This site asks a binder to handle charge and grease together: its helices present long, positively charged arginines beside aromatic, aliphatic and small polar side chains. The target is a carboxymuconolactone decarboxylase family protein from Nonomuraea africana, and the binder is a nanobody. All structures and binding effects here are computed predictions, not bench measurements.

Target sequence: MFGGRPPVEQIALLVAQENGCTYCVSAHTLRGSRMGLTAEELLRTRAAQDDDVHVGAVLALTQAIVRTAGRVDSAALATARAAGVTDEEVAEIVAHIALNTLSNYFSHVAEPDLDFPEVSA

Starting nanobody: QVQLVETGGGLVQAGGSLRLSCAASGNITHFDDMGWYRQAPGKQRELVAAITEGGRANYADSVQGRFTISRDNAKNAVYLQMNSLTPEDTAVYFCNALWWYYGIHPVLREYWGQGTQVTVSS

The two are predicted to dock like this:
């Protein structure tokens, strides 16, 4: 579906931002830069934005789902679909939110040492 | 303890080529992502090229088309073929690798080499 490309990493970064996990934001910022995302693109991702209309819609829907615990407004869902977000992509977004929230919560509980550049959530 | 060791740096004339190699010193562990950074005097360290475990590469704009990154996963080694070198490529080049583990608390580790000097004379 997303193929493990920038949208997957961008979803991971955004979920970490929304869950306030500094370790996870730092890790996903480093990984995203290694995949070719610029500092500006990473910053926009943390604000649920991207200049690509489809990626921007994926991120906006991701943020809406996280903030409402899945109780998204029908208007938000309609907006995402108008930008080309498919039902399969919606399912993938939900799956990635769940996966990354699991990681974020484990990181909060474990309080791992940060031995790469810090980016505060 | 794992350390990354770079070889292949040196002095070369503009238009020339160099190949950098980096391999893990010590025992074991795959790396999920490997890459090369460089730092010229008075400048910030910048990512030059990176390659995922699956072989997807990405490059800084300034080296696109001239440099090629590759890796040998069995050896935990990464290589940088540098062609059409210019004096602006003069820098210390650092090998870098990322490892991550998913378990009860996910972990990311970053490893650095000591750096190798590349000097391109005009």
């Amino acid at each position: 579906m997303f193929g493990g490309r920038p949208p997957v990493e961008q979803i991971a970064l955004l979920v970490a931002q929304e869950n306030g996990c500094t370790y996870c934001v730092s890790a996903h910022t480093l990984r995203g830069s290694r995949m070719g995302l610029t500092a500006e693109e990473l910053l926009r991702t943390r604000a649920a934005q991207d200049d690509d209309v489809h990626v921007g819609a994926v991120l906006a829907l991701t943020q809406a789902i996280v903030r409402t615990a899945g109780r998204v407004d029908s208007a938000a869902l309609a907006t995402a679909r108008a930008a080309g977000v498919t039902d399969e992509e919606v399912a993938e977004i939900v799956a990635h939110i769940a996966l990354n929230t699991l990681s974020n919560y484990f990181s909060h509980v474990a309080e791992p040492d940060l031995d790469f550049p810090e980016v505060s959530a | 303890q794992v350390q990354l060791v770079e070889t292949g740096g040196g002095l070369v004339q503009a238009g020339g080529s160099l190949r950098l190699s980096c391999a893990a010193s010590g025992n074991i562990t795959h790396f999920d992502d490997m890459g090369w950074y460089r730092q010229a005097p008075g400048k910030q360290r910048e990512l030059v090229a990176a390659i995922t475990e699956g072989g997807r590469a990405n490059y800084a704009d300034s080296v696109q088309g001239r440099f090629t990154i590759s890796r040998d996963n069995a050896k935990n080694a990464v290589y940088l073929q540098m062609n059409s070198l210019t004096p602006e490529d003069t820098a210390v080049y650092f090998c870098n690798a990322l490892w991550w583990y998913y378990g009860i608390h996910p972990v990311l580790r970053e490893y650095w080499g000591q750096g190798t000097q590349v000097t391109v004379s005009s």

Numbering is sequential along each chain, not by an antibody scheme. Each candidate is compared with the parent sequence, the best design up to that point.

## Candidate 1: D33N, N58D, L98P

In the starting nanobody, D33 in CDR1 grazes target R34, and L98 in CDR3 rests against it. Binder N58 in CDR2 hydrogen-bonds to that arginine's backbone and contacts target M35. Computed binding falls sharply, and no reliable pose emerges. Proline may distort the base of CDR3, but the three edits cannot be separated.

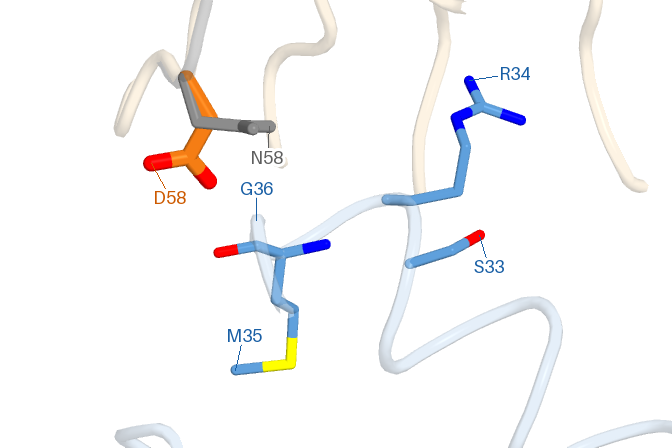
N58D overlaid on the earlier pose near target S33, R34, M35 and G36, with the old side chain gray, the new one orange and the target blue. Throughout, dashed lines are the polar contacts of just the one model drawn; the description keeps to bonds found in a majority of the models.

## Candidate 2: L98K, Y102F, I104V

Within CDR3, L98 lies against target R34, Y102 has no steady partner, and I104 meets target F106. The modelled interaction gets much weaker, with no dependable placement of the binder. A lysine beside an arginine could be repelled, though the other edits may contribute.

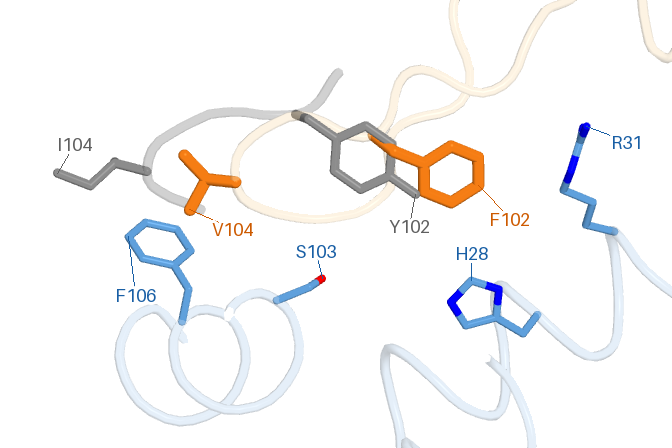
I104V and Y102F with target H28, R31, S103 and F106.

## Candidate 3: W100F

Binder W100 in CDR3 only brushes target R31. With phenylalanine there, computed binding is about the same, and the edit is not kept. The smaller ring settles against the arginine, apparently serving as well as the larger one.

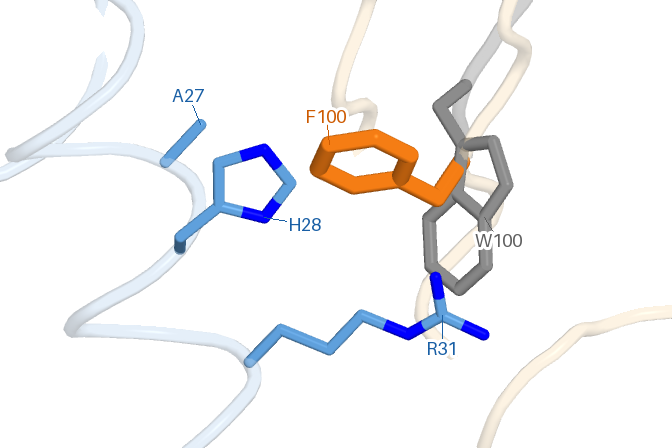
W100F beside target A27, H28 and R31.

## Candidate 4: D33S

This edit removes a CDR1 carboxylate in marginal contact with target R34. Computed binding goes up, and D33S enters the parent sequence. Serine also barely reaches the arginine, but binder D32 gains a salt bridge to target R31, framework Y37 a hydrogen bond to target R34, and binder N58 contact with target G36. A small neutral residue probably lets its neighbors seat better.

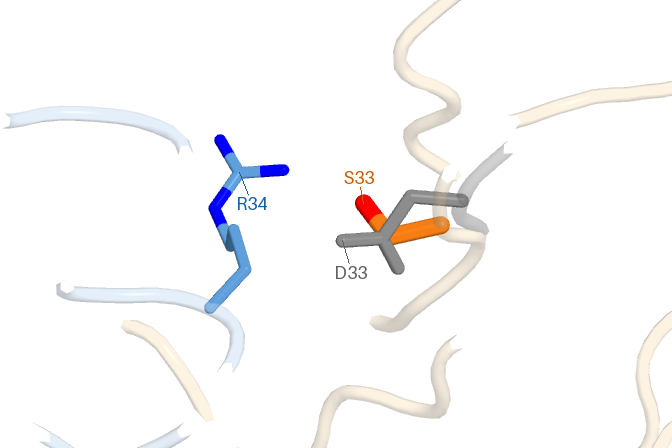
D33S next to target R34.

## Candidate 5: W100Q, I104L, L108W

In the parent's CDR3, W100 now covers target A27, H28 and R31, and I104 touches target F106. Binder L108 contacts target A27, R31 and F116, while its backbone hydrogen-bonds to target Y23. The modelled interaction is essentially unchanged, so the parent stays. Binder Q100 loses steady contact, L104 keeps its partner, and W108 adds packing on target Y23. Gains and losses may cancel.

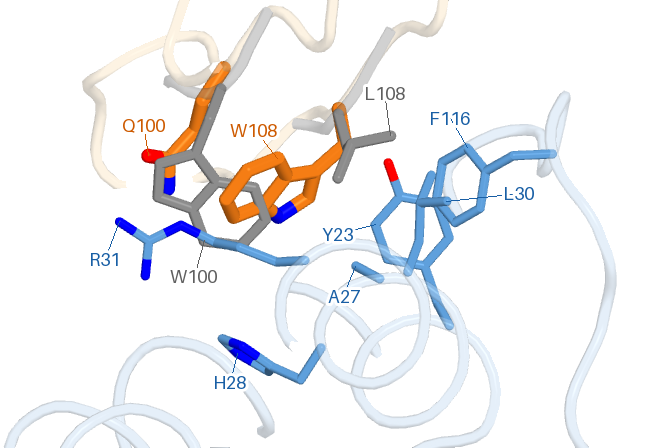
L108W and W100Q among target Y23, A27, H28, L30, R31 and F116.

## Candidate 6: V107A

V107 in CDR3 makes only glancing contact with target Y23. Shortening it leaves computed binding level, and valine is retained. Alanine skims the same tyrosine, suggesting that this side chain contributes little.

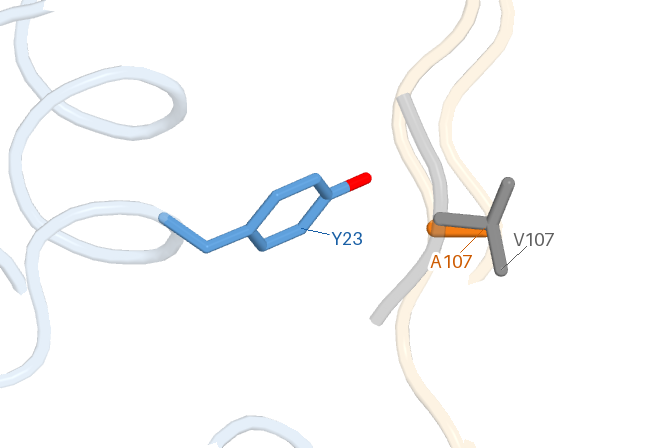
V107A near target Y23.

## Candidate 7: W100F, Y102I, R109K

Binder W100 lies on target A27, H28 and R31, while binder R109 grazes target D115. In this parent, CDR3's Y102 hydrogen-bonds to target N100, S103 and the L99 backbone. Computed binding holds steady, and nothing is carried forward. Binder F100 still meets target H28 and R31, K109 stays peripheral, and I102 loses the hydrogen bonds. Those bonds may barely repay the cost of accommodating tyrosine.

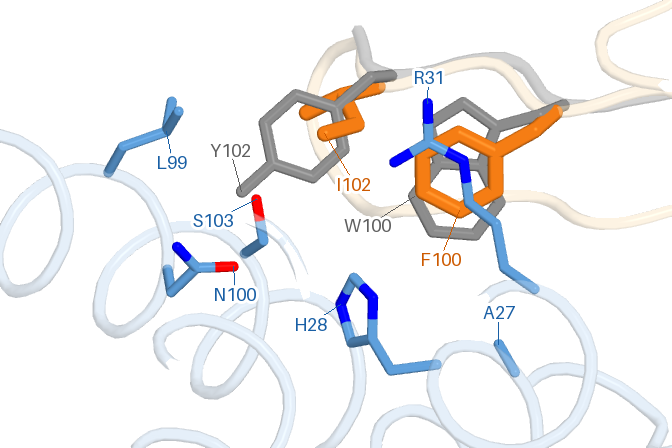
W100F and Y102I with target A27, H28, R31, L99, N100 and S103.

## Candidate 8: W100F, Y102Q

Again the edits replace the tryptophan on target A27, H28 and R31 and the tyrosine bonded to target L99, N100 and S103. The modelled interaction gets stronger, and both join the parent sequence. Binder F100 contacts target H28 and R31, while Q102 hydrogen-bonds to target N100 and S103. A flexible amide may suit this polar patch better than a rigid phenol or a hydrocarbon, although Y102Q is never tested alone.

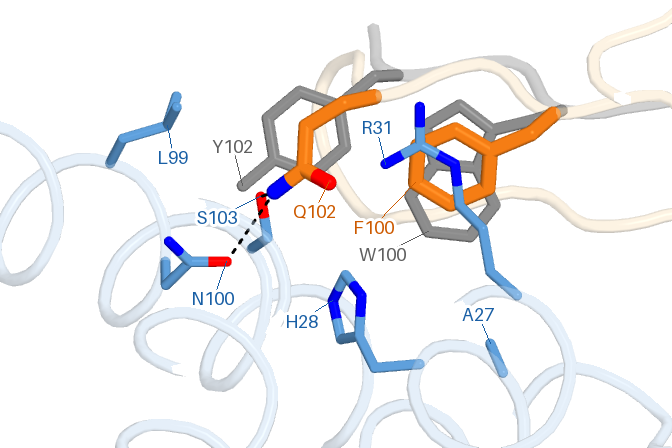
Y102Q and W100F with target A27, H28, R31, L99, N100 and S103.

## Candidate 9: L98E

Binder L98 sits against target L30 and R34. With glutamate in its place, computed binding goes down steeply, so leucine stays. The loss comes despite new salt bridges to target R31 and R34, and binder D32 also stops packing against target R31. Stripping water from a carboxylate and giving up nonpolar contact likely cost more than the charge pairs return.

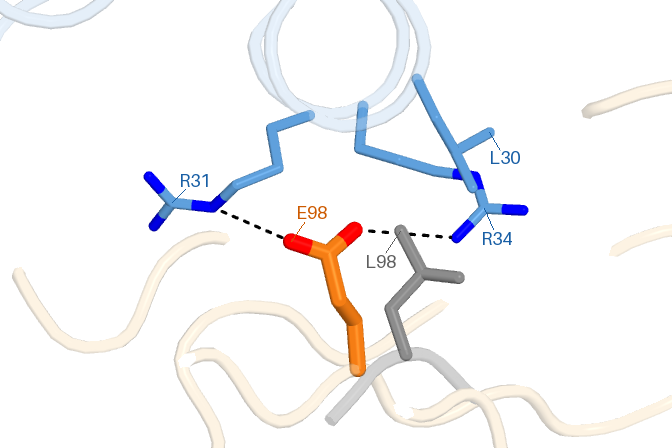
L98E amid target L30, R31 and R34.

## Candidate 10: L98Y, L108A

Two CDR3 leucines change: L98, against target L30 and R34, and L108, which touches target A27 and F116 and bonds through its backbone to target Y23. The modelled interaction becomes far weaker, leaving no trustworthy pose. Tyrosine may crowd its site, alanine may leave a gap, or both.

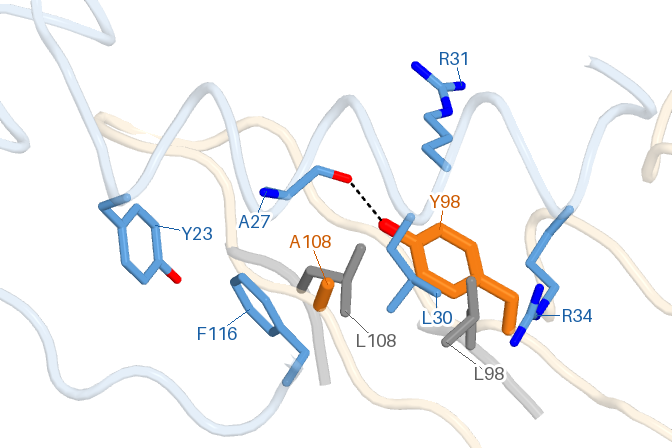
L98Y and L108A with target Y23, A27, L30, R31, R34 and F116.

## Candidate 11: T52Y

T52 in CDR2 leans on target M35. Computed binding hardly moves with tyrosine, and the parent stands. The new residue keeps that contact, reaches target R5 and P6, and hydrogen-bonds to the R5 backbone. Meanwhile, binder A50 and N58 lose interactions with target R34, which may offset the added reach.

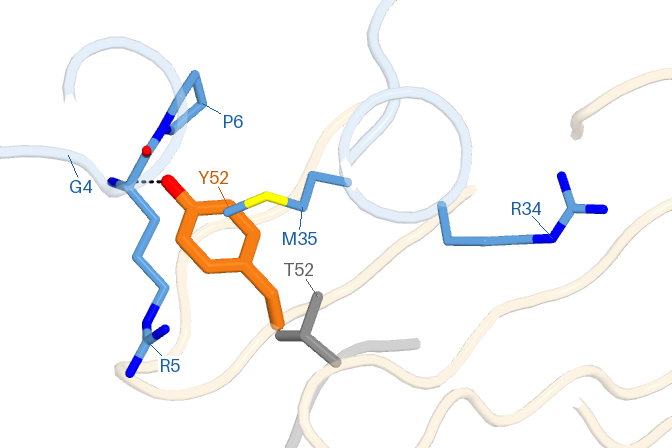
T52Y beside target G4, R5, P6, R34 and M35.

## Candidate 12: P106V

P106 in CDR3 rests on target S103. Computed binding rises greatly with valine, which is carried forward. Binder V106 lies against target Y23 instead, and binder Q102 gains contact with target L99. Releasing proline's backbone constraint may let the loop fit more closely, while the branched side chain suits an aromatic neighbor.

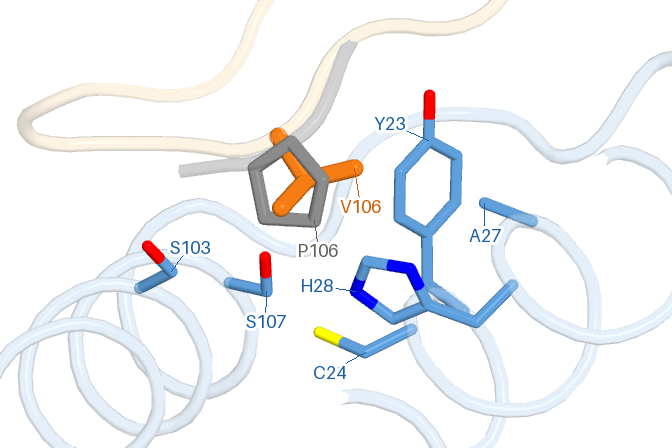
P106V among target Y23, C24, A27, H28, S103 and S107.

## Candidate 13: N58R, F100W, G103R

Binder N58 hydrogen-bonds to the target R34 backbone and touches target G36. In CDR3, F100 covers target H28 and R31, and the G103 backbone bonds to target S103. The modelled interaction weakens, and the edits are dropped. Tryptophan keeps the ring contacts, but neither new arginine keeps its predecessor's hydrogen bond. Their bulk and positive charge are plausible causes, though neither edit is isolated.

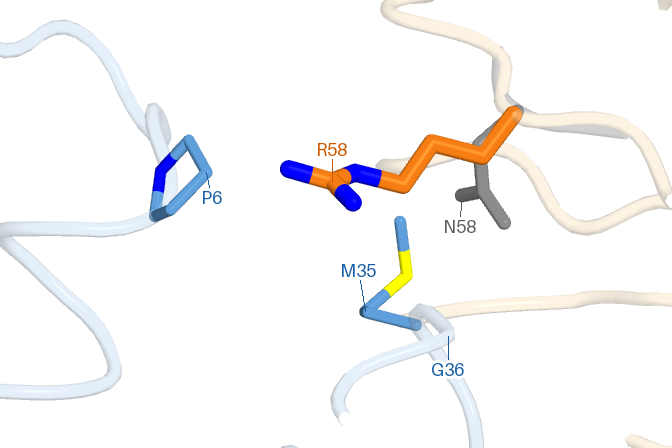
N58R near target P6, M35 and G36, with the old binder overlaid on the new pose.

## Candidate 14: S33D

Binder S33, lightly touching target R34, returns to aspartate. Computed binding drops heavily, and serine stays. Aspartate presses against the arginine without forming a salt bridge, and binder D32 loses its packing on target R31. As candidate 4 also suggests, an unpaired charge beside binder D32 seems costly.

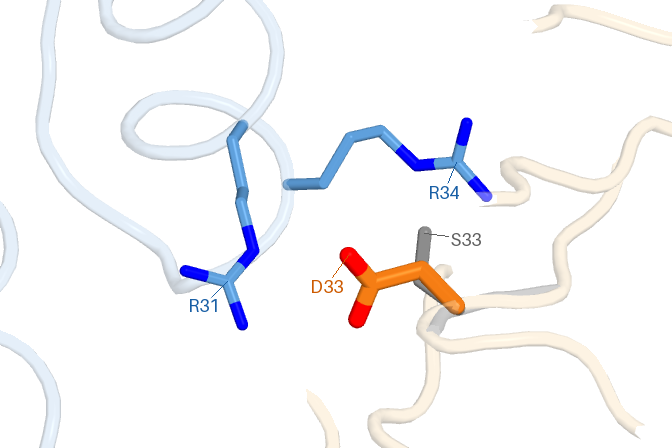
S33D with target R31 and R34.

## Candidate 15: M34F, W99Y, V106I

M34 in CDR1 grazes target R34. In CDR3, W99 has no steady target contact and V106 touches target Y23. Computed binding goes up, and all three edits enter the parent sequence. Binder I106 spans target Y23, C24, H28 and S103, gaining a backbone hydrogen bond to that tyrosine as binder L108 loses its own. The binder's F34 backbone bonds to target R34, while binder Y99 remains without a partner. Fuller packing by isoleucine may help, but the gain belongs to the set.

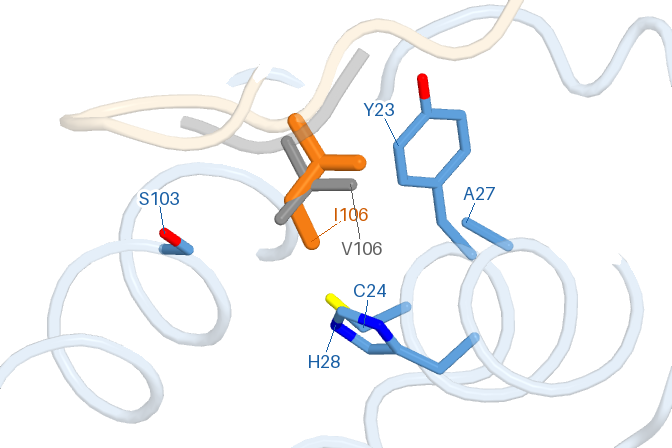
V106I among target Y23, C24, A27, H28 and S103.

## Candidate 16: D32S, F100Y

D32 in CDR1 forms a salt bridge with target R31, and F100 in CDR3 lies on target H28 and R31. The modelled interaction gets weaker, and neither edit is kept. Tyrosine preserves the ring contacts, but serine offers the arginine only a hydrogen bond, and binder S33, F34 and N58 lose their hydrogen bonds to target R34. The missing charge pair is a likely cause, though the added phenolic hydroxyl may matter too.

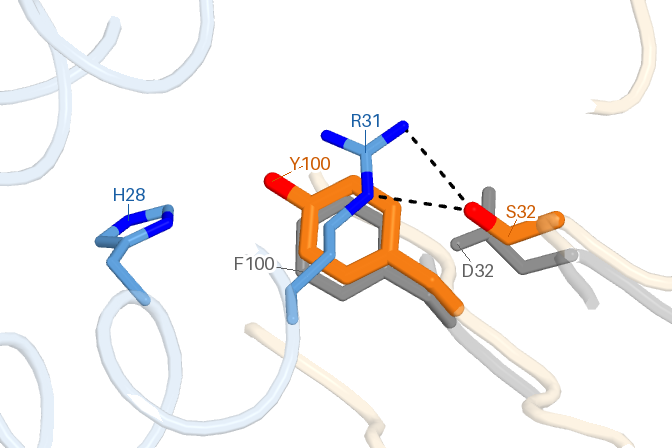
F100Y and D32S beside target H28 and R31.

## What the predictions favor

The best design is candidate 15, which carries D33S, M34F, W99Y, W100F, Y102Q and P106I relative to the start. Its computed binding is far stronger than the starting nanobody's, and its interface is predicted with confidence.

Final nanobody: QVQLVETGGGLVQAGGSLRLSCAASGNITHFDSFGWYRQAPGKQRELVAAITEGGRANYADSVQGRFTISRDNAKNAVYLQMNSLTPEDTAVYFCNALYFYQGIHIVLREYWGQGTQVTVSS

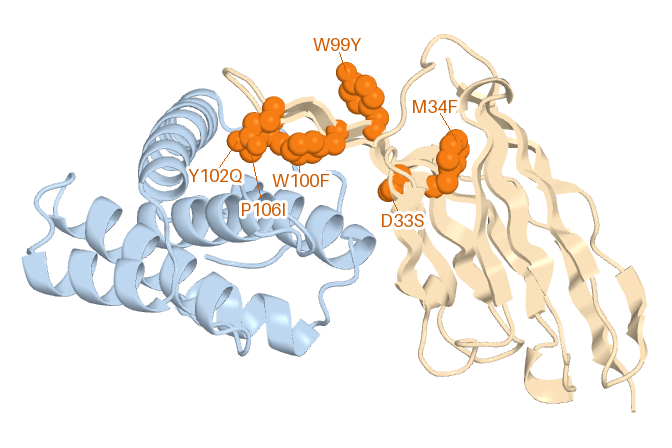
The final complex, with the target pale blue, the binder pale orange and side chains that differ from the start as orange spheres.

Around target R31 and R34, the predictions favor selective use of charge. On the binder, that means aspartate at 32, a small neutral serine at 33 and leucine at 98 along the arginines' nonpolar stems. Binder N58, N96 and the backbone at 34 add hydrogen bonds to target R34.

Along the rest of CDR3, they favor phenylalanine at 100 together with glutamine at 102, the latter bonding to target N100 and S103. The clearest single gain comes from a branched aliphatic residue in place of proline at 106, against target Y23. The best model also keeps binder G103, with I104 and H105 on target F106 and binder L108 on target A27, L30 and F116.

The predictions argue most directly against aspartate at binder position 33 and glutamate at 98, however inviting the nearby arginines look. Combinations that otherwise replace binder L98, remove the charge at 32, or put arginines at 58 and 103 also lower computed binding and are best avoided.